# Mutating a nanobody against a bacterial DUF971 domain-containing protein

Target sequence: MDPKQIDTDDQGRLRISWKDGQTTHYTPRQLRLACPCAQCVEEWTGAKLLDPDTVPENILLLETELVGRYALNFKWSDFHSTGIFSFDMLRRMAGLEP

Starting nanobody sequence: QVQLVESGGGSVQAGGSLRLSCAASGSTLSDYIVGWFRQAPGKEREGVAALSYSGSPIYYADSVKGRFTVSLDNAKNTVYLQMNSLKPEDTALYYCAAIPRIKLYEDGTSSFVYWGQGTQVTVSA

Predicted structure:
Amino acid sequence: MDPKQIDTDDQGRLRISWKDGQTTHYTPRQLRLACPCAQCVEEWTGAKLLDPDTVPENILLLETELVGRYALNFKWSDFHSTGIFSFDMLRRMAGLEP
Amino acid sequence: QVQLVESGGGSVQAGGSLRLSCAASGSTLSDYIVGWFRQAPGKEREGVAALSYSGSPIYYADSVKGRFTVSLDNAKNTVYLQMNSLKPEDTALYYCAAIPRIKLYEDGTSSFVYWGQGTQVTVSA
Repeated sequence: MDPKQIDTDDQGRLRISWKDGQTTHYTPRQLRLACPCAQCVEEWTGAKLLDPDTVPENILLLETELVGRYALNFKWSDFHSTGIFSFDMLRRMAGLEP
Repeated sequence: QVQLVESGGGSVQAGGSLRLSCAASGSTLSDYIVGWFRQAPGKEREGVAALSYSGSPIYYADSVKGRFTVSLDNAKNTVYLQMNSLKPEDTALYYCAAIPRIKLYEDGTSSFVYWGQGTQVTVSA
């Protein structure tokens, strides 16, 4: 399922309006804790390498970019920017089907 | 586009105070989270403090809580960082940044942070 629009709501959450008419919201911290990159998740086991206590409660999104037509990349205020968040993953995070 | 100019840096002794200014032009700051960041020699750049779109403080690094205050003067389109009880470990190049609301459309418009040039703060023991 592809997004129609991606923006920030008045509470500073990432908001995705999907082409199927659904809307999902993600805090910067929620996204940071879910980062799937090799620094944050062990490739072999899927074990979380990121210590949640190192992520500030009010961490900010600095930049958001489209990756092809299938994903987003983020940079947070801790300057981490190596994760690729597929739209399928973003829908699963919100309890939606891909 | 917004342009940001920092001022107010300098040298002070430990325990002293400085007030940094970040003057914005080209746009009002109401569409931006405005943040202060710093980079000490040999360290990564880190977030120091930030204001919401409404000008309320939303972030302070643990190392500066209780000592630094971020504020907005809407009439001057200027953000301030009041730095009290300065320590040698506060020595860094301080940047302001304007973080726009994310707006990405089906056709792929990206959002970008606007950075100032930085102002040096040096705190001697």

The site combined strand residues around target Gln5 to Thr8 and Leu62 to Leu66 with loop residues including Asp10, Asn58 and Phe79. The starting nanobody's CDR3 lay against the strands, its CDR2 met target Asn58, and its framework rested on target Ser77 and Phe79. Numbering runs sequentially along each chain and follows no antibody scheme.

All structures and effects here were computed, not measured by experiment.

## Ile99 to Ala

Changing CDR3 Ile99 to Ala greatly loosened the predicted grip on the target. Ile99 had rested against target Leu62, while the mutant yielded no reliable model of the complex. A lone methyl group probably could not replace that hydrophobic contact.

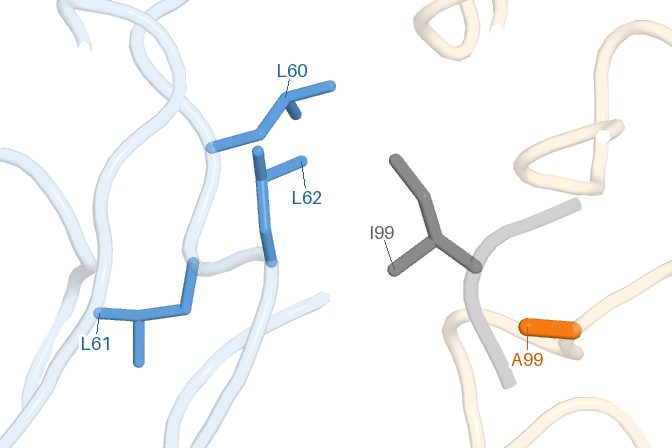
Ile99 to Ala near target Leu60, Leu61 and Leu62, with the old side chain gray, the new one orange and target residues blue. Throughout, dashed lines are the polar contacts of just the one model drawn; some don't hold up in repeat predictions, and the text doesn't count them.

## Arg101 to Tyr

Computationally, the binder carrying Arg101 to Tyr bound less well than the running best, still the starting design. This CDR3 arginine had formed a salt bridge with target Asp10. The mutant could not be placed with confidence, but losing the positive charge is a plausible cause.

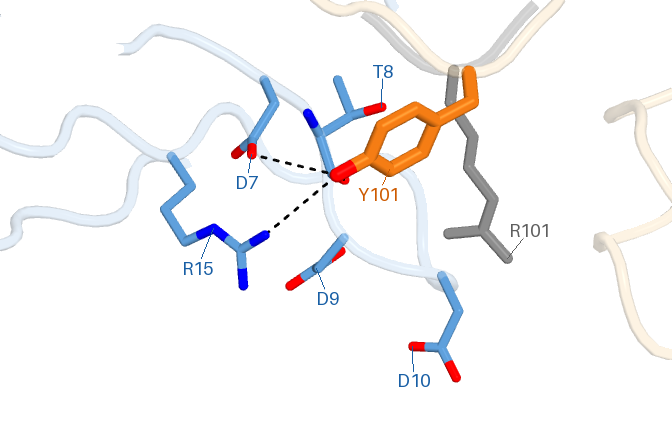
Arg101 to Tyr near target Asp7, Thr8, Asp9, Asp10 and Arg15.

## Tyr105 to Gln

With Tyr105 changed to Gln in CDR3, the predicted hold was essentially unchanged, and Tyr stayed. The ring had lain against target Gln5, whereas the glutamine only grazed target Leu66. That ring contact apparently contributed little.

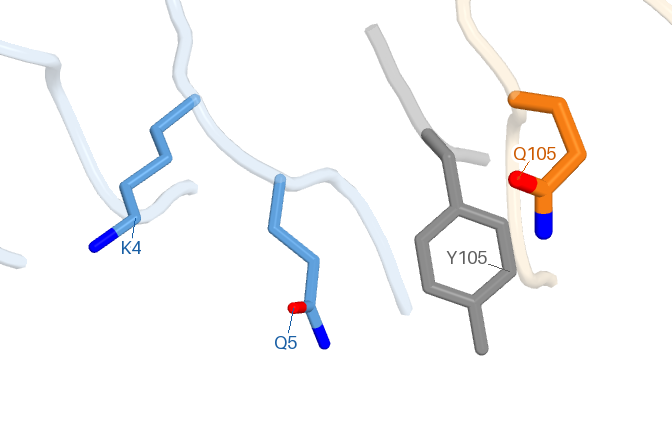
Tyr105 to Gln beside target Lys4 and Gln5.

## Ser110 to Arg

Against the running best, Ser110 to Arg won on predicted binding and was carried forward. The CDR3 serine had hardly reached target Thr64 and Glu65, but arginine settled against Glu65. Binder Ser111 also gained backbone hydrogen bonding with target Thr64, while Tyr105 left target Gln5. A long, positive side chain probably suited this acidic stretch.

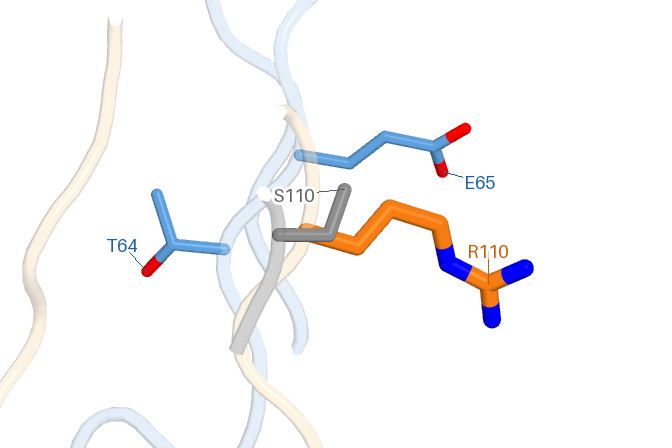
Ser110 to Arg beside target Thr64 and Glu65.

## Thr109 to Arg

Mutating CDR3 Thr109 to Arg tightened the modelled grip, giving a new running best. Arginine kept threonine's packing and backbone pairing with target Leu66, and added hydrogen bonding to the backbone of target Gly68, a likely source of the gain. Elsewhere, binder Ile99 picked up target Leu60 and Tyr105 picked up target Ile6, while Phe37 lost target Leu62.

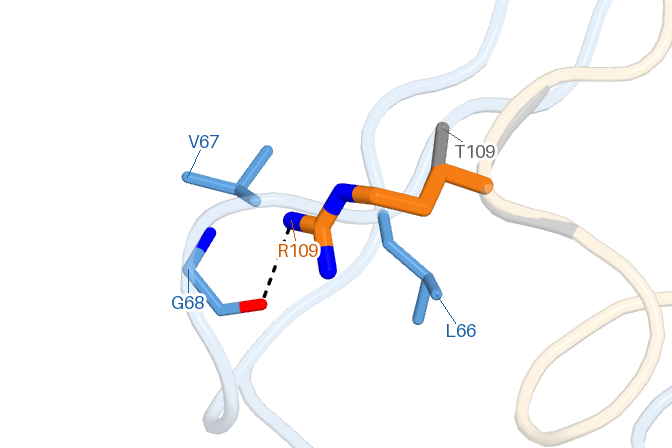
Thr109 to Arg alongside target Leu66, Val67 and Gly68.

## Phe112 to Ser

The binder carrying Phe112 to Ser in CDR3 was computed to bind better, and became the running best. The ring had only brushed target Leu62 and Glu63, whereas serine sat against Glu63. Binder Val113 gave up its own Glu63 contact and gained backbone hydrogen bonding with target Leu62. Removing bulk may have let the two backbones draw together.

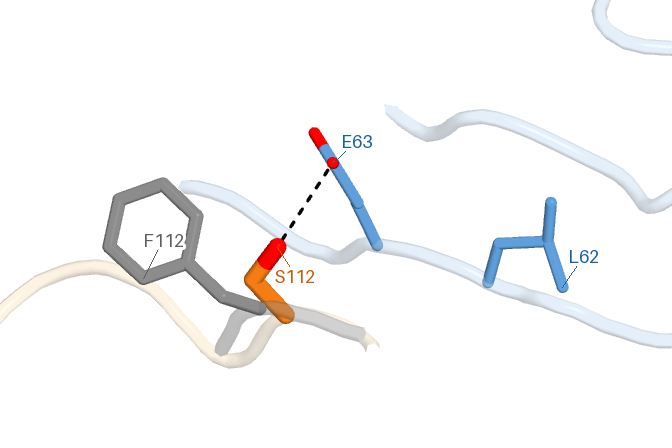
Phe112 to Ser beside target Leu62 and Glu63.

## Ile99 to Trp

In the Ile99 to Trp variant, the predicted hold was much weaker. Tryptophan still contacted target Leu60 and Leu62, and added hydrogen bonding to the target Leu61 backbone, while binder Tyr59 reached Leu60. However, binder Val113 lost its backbone pairing with Leu62, and Phe37 and Tyr105 left target Ser77 and Gln5, respectively. The large ring probably displaced its neighbors.

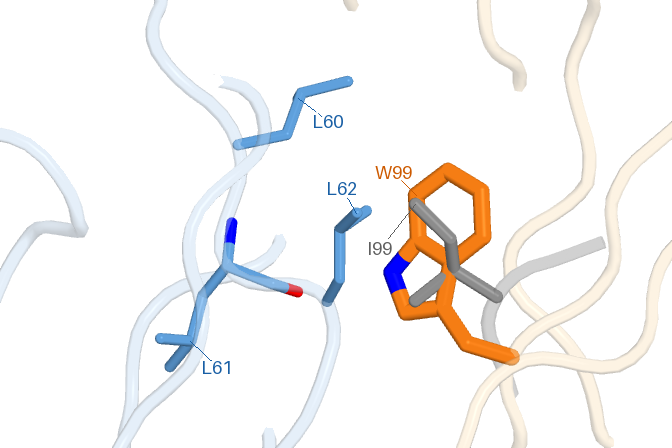
Ile99 to Trp near target Leu60, Leu61 and Leu62.

## Val113 to Ile

Val113 to Ile in CDR3 likely tied with the running best on predicted binding, so Val remained. Both residues leaned on target Leu62 and paired with its backbone, as might be expected of such similar branched side chains. Binder Phe37 lost target Ser77 and Tyr105 lost target Gln5, without evident cost.

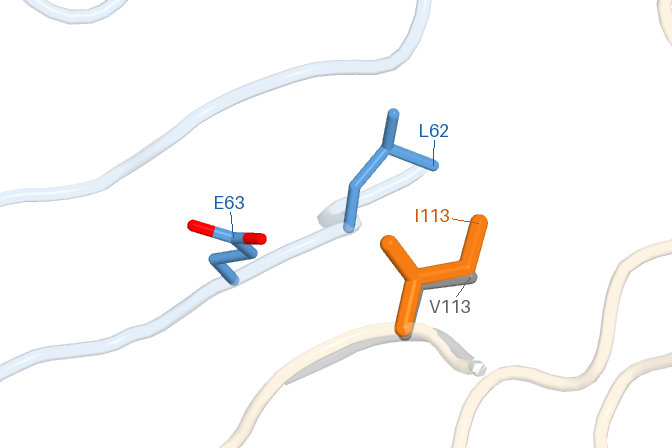
Val113 to Ile beside target Leu62 and Glu63.

## Tyr53 to Lys

The modelled grip loosened sharply with Tyr53 changed to Lys in CDR2. Tyrosine had skimmed target Thr8, Asp9, Asp10 and Gly12. Lysine lay against Asp10 without forming a salt bridge, and binder Arg101 lost its packing on Thr8. A second positive charge may have disturbed Arg101, though these small changes hardly explain so large a drop.

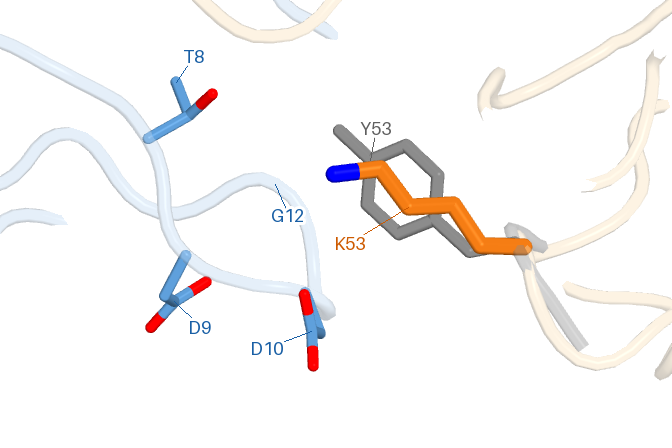
Tyr53 to Lys near target Thr8, Asp9, Asp10 and Gly12.

## Pro100 to Gly

Computationally, Pro100 to Gly in CDR3 bound less well than the running best. Neither residue made lasting contact with the target. Yet binder Ile99 left target Leu60, Ser112 left target Glu63, and Val113 lost its backbone pairing with target Leu62. Binder Ser111 gained hydrogen bonding to the target Thr64 backbone and Val113 met Glu63, but these did not compensate. Proline's rigidity probably helped shape the loop.

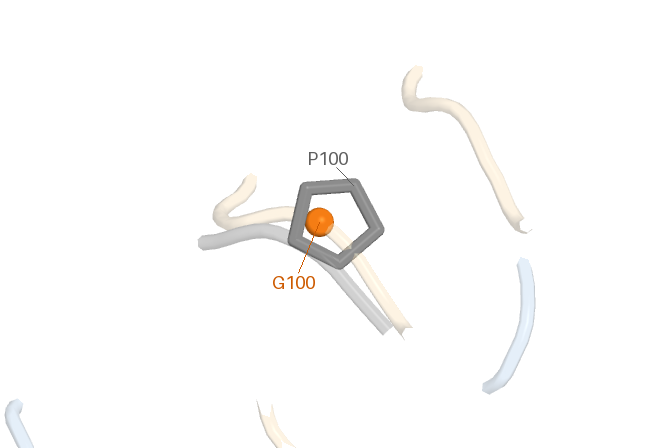
Ile99's neighbor Pro100 changed to Gly, with no target residue close enough to draw.

## Ile58 to Val

With CDR2 Ile58 changed to Val, the predicted hold stayed about level, and Ile was retained. Both residues hydrogen bonded to target Asn58 through their backbone, so a slightly shorter side chain presumably mattered little.

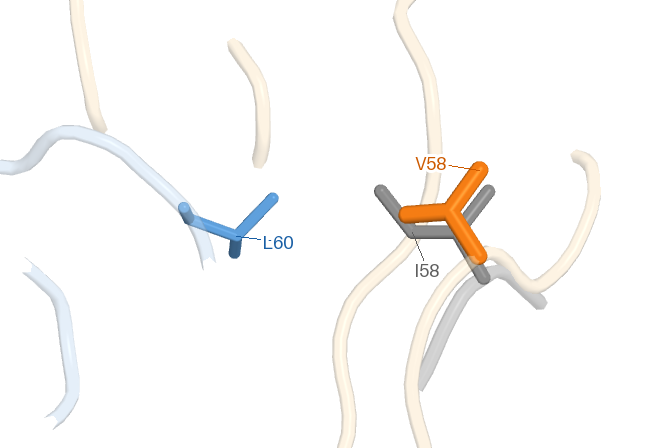
Ile58 to Val near target Leu60.

## Tyr59 to Arg

Tyr59 to Arg in CDR2 came out roughly even on predicted binding and was not adopted. Tyrosine had rested on target Asn58, which arginine scarcely touched. Binder Ile58 also lost its hydrogen bonding to that asparagine, and Tyr105 left target Gln5. This edge of the interface seemed to bear little load.

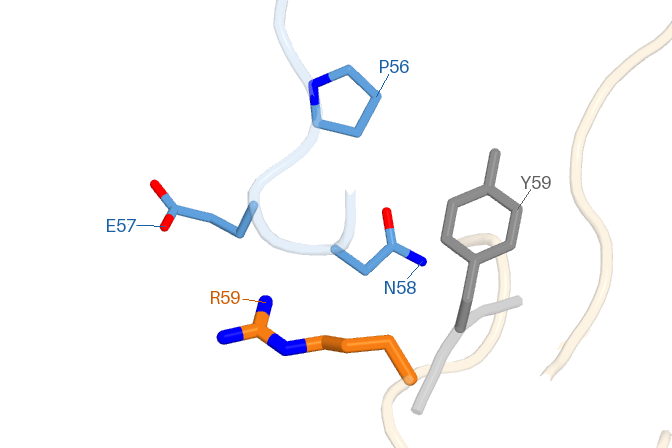
Tyr59 to Arg near target Pro56, Glu57 and Asn58.

## Ser112 to His

Changing Ser112 to His loosened the computed grip. Histidine only grazed target Glu63, where serine had sat snugly. Binder Val113 shifted onto Glu63, losing both its packing and its backbone pairing with target Leu62. Binder Leu104 gained target Thr64, and Tyr105 lost target Gln5. Like the original phenylalanine, this ring seemed to keep the backbones apart.

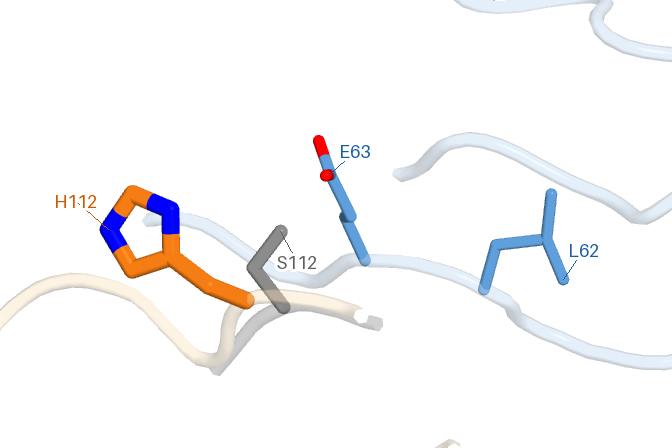
Ser112 to His beside target Leu62 and Glu63.

## Leu104 to Phe

The binder carrying Leu104 to Phe in CDR3 was predicted to bind far less well. Leucine had nestled against target Ile6 and Leu66. Phenylalanine kept the packing and backbone pairing with Ile6 but traded Leu66 for Thr64. Binder Tyr105 also lost Leu66, Ile99 lost target Leu60, and Val113 lost its backbone pairing with target Leu62. The flat, rigid ring probably fitted poorly and shifted the loop.

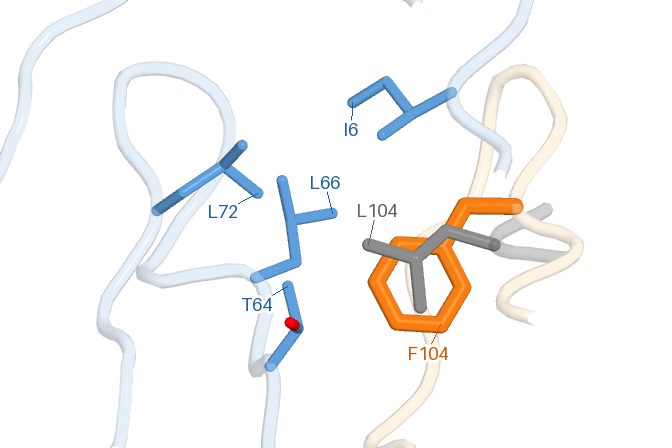
Leu104 to Phe among target Ile6, Thr64, Leu66 and Leu72.

## Gly108 to Leu

In the Gly108 to Leu variant, the modelled hold was far weaker. This CDR3 glycine had no consistent target contact, whereas leucine pressed against target Ile6, Thr64 and Leu66, and binder Tyr105 left target Gln5. The added contacts do not explain the loss. Perhaps the loop needed a backbone turn that favors glycine, or leucine crowded the patch used by binder Leu104.

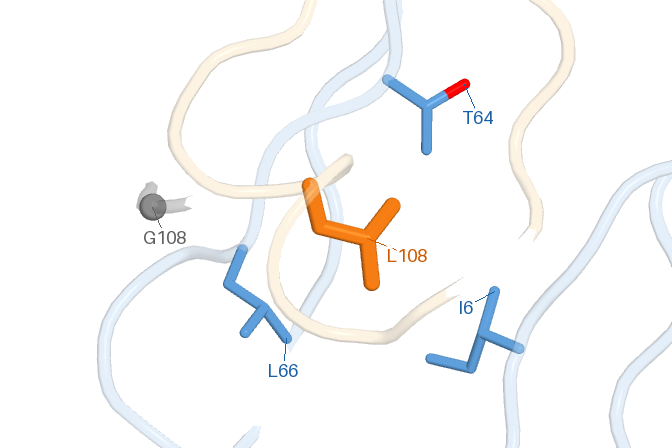
Gly108 to Leu near target Ile6, Thr64 and Leu66, with the old binder laid onto the new pose.

## Ile99 to Arg

Against the running best, Ile99 to Arg lost heavily on predicted binding. Isoleucine's contacts with target Leu60 and Leu62 gave way to an uncertain binding pose. Placing a charged group against these leucines was probably costly.

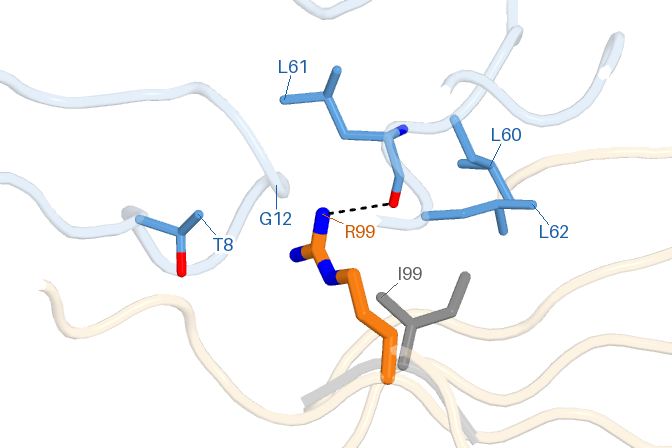
Ile99 to Arg near target Thr8, Gly12, Leu60, Leu61 and Leu62.

## Ser112 to Tyr

The predicted grip of the Ser112 to Tyr variant loosened. Tyrosine made only glancing contact with target Glu63, binder Ile99 left target Leu60, and Val113 again lost its backbone pairing with target Leu62. Since Phe, His and Tyr all trailed Ser, small size seemed to matter more than having a polar group.

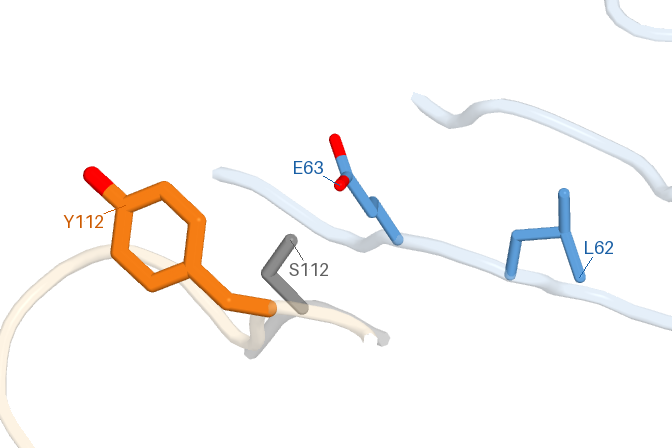
Ser112 to Tyr beside target Leu62 and Glu63.

## Arg109 to Met

Computationally, Arg109 to Met bound less favorably than the running best. Methionine preserved the packing and backbone pairing with target Leu66 but lacked the hydrogen bonding to target Gly68. Threonine had lacked it too, which suggests that arginine's polar tip mattered and length alone was not enough.

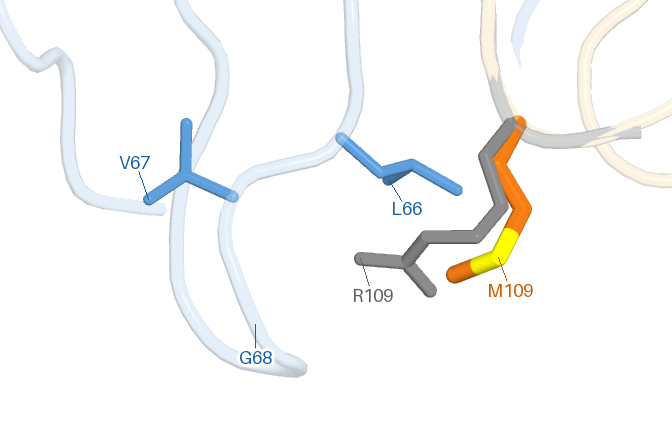
Arg109 to Met alongside target Leu66, Val67 and Gly68.

## Ile99 to Lys

With Ile99 changed to Lys, the predicted hold was much weaker. No dependable pose emerged in place of isoleucine's fit against target Leu60 and Leu62. Together with Ala, Trp and Arg, this pointed to a need for a medium-sized, nonpolar side chain.

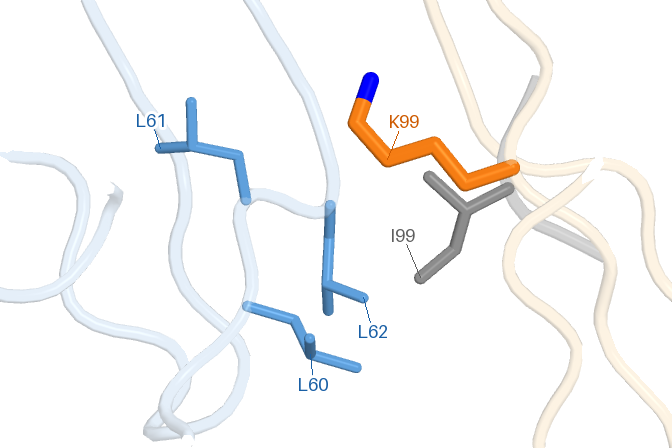
Ile99 to Lys near target Leu60, Leu61 and Leu62.

## The final design

The best design overall carried Ser110 to Arg, Thr109 to Arg and Phe112 to Ser. It was predicted to bind far better than the start, with a confidently modelled interface in which Arg110 also formed a salt bridge with target Glu63.

Final nanobody sequence: QVQLVESGGGSVQAGGSLRLSCAASGSTLSDYIVGWFRQAPGKEREGVAALSYSGSPIYYADSVKGRFTVSLDNAKNTVYLQMNSLKPEDTALYYCAAIPRIKLYEDGRRSSVYWGQGTQVTVSA

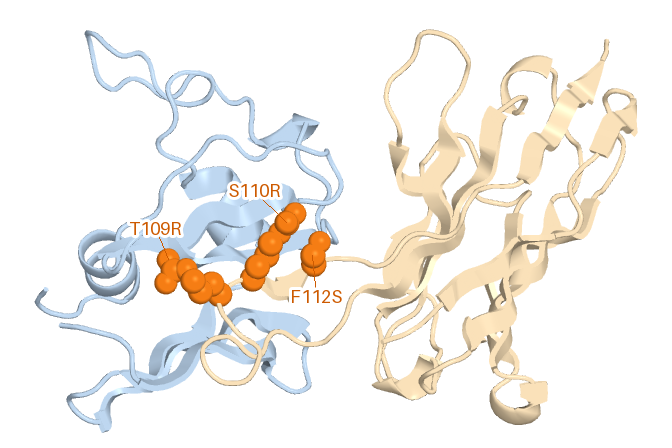
The final complex, with the target pale blue, the binder pale orange and the side chains that differ from the start as orange spheres.

## What this target wants from a binder

The predictions favored a CDR3 that paired its backbone with the target's strands. Binder Ile102 and Leu104 paired with target Thr8 and Ile6, while Arg109, Ser111 and Val113 paired with target Leu66, Thr64 and Leu62. A small residue at binder position 112 appeared to permit that last pairing, and every design that lost it fared worse.

The hydrophobic contacts favored aliphatic side chains of the right size: binder Ile99 against target Leu60 and Leu62, Leu104 against target Ile6 and Leu66, and Val or Ile at 113. Arginine was favored at binder position 101 for target Asp10, at 110 for target Glu63 and Glu65, and at 109 for the target Gly68 backbone. Binder positions 58, 59 and 105 tolerated the mutations tried, while the framework contacts with target Phe79 went untested.

The predictions argued against tiny, bulky or charged residues at binder position 99, rings at 104 or 112, and lysine in place of Tyr53. They also favored keeping binder Pro100 and Gly108, which probably shaped the loop while making no lasting contact with the target themselves.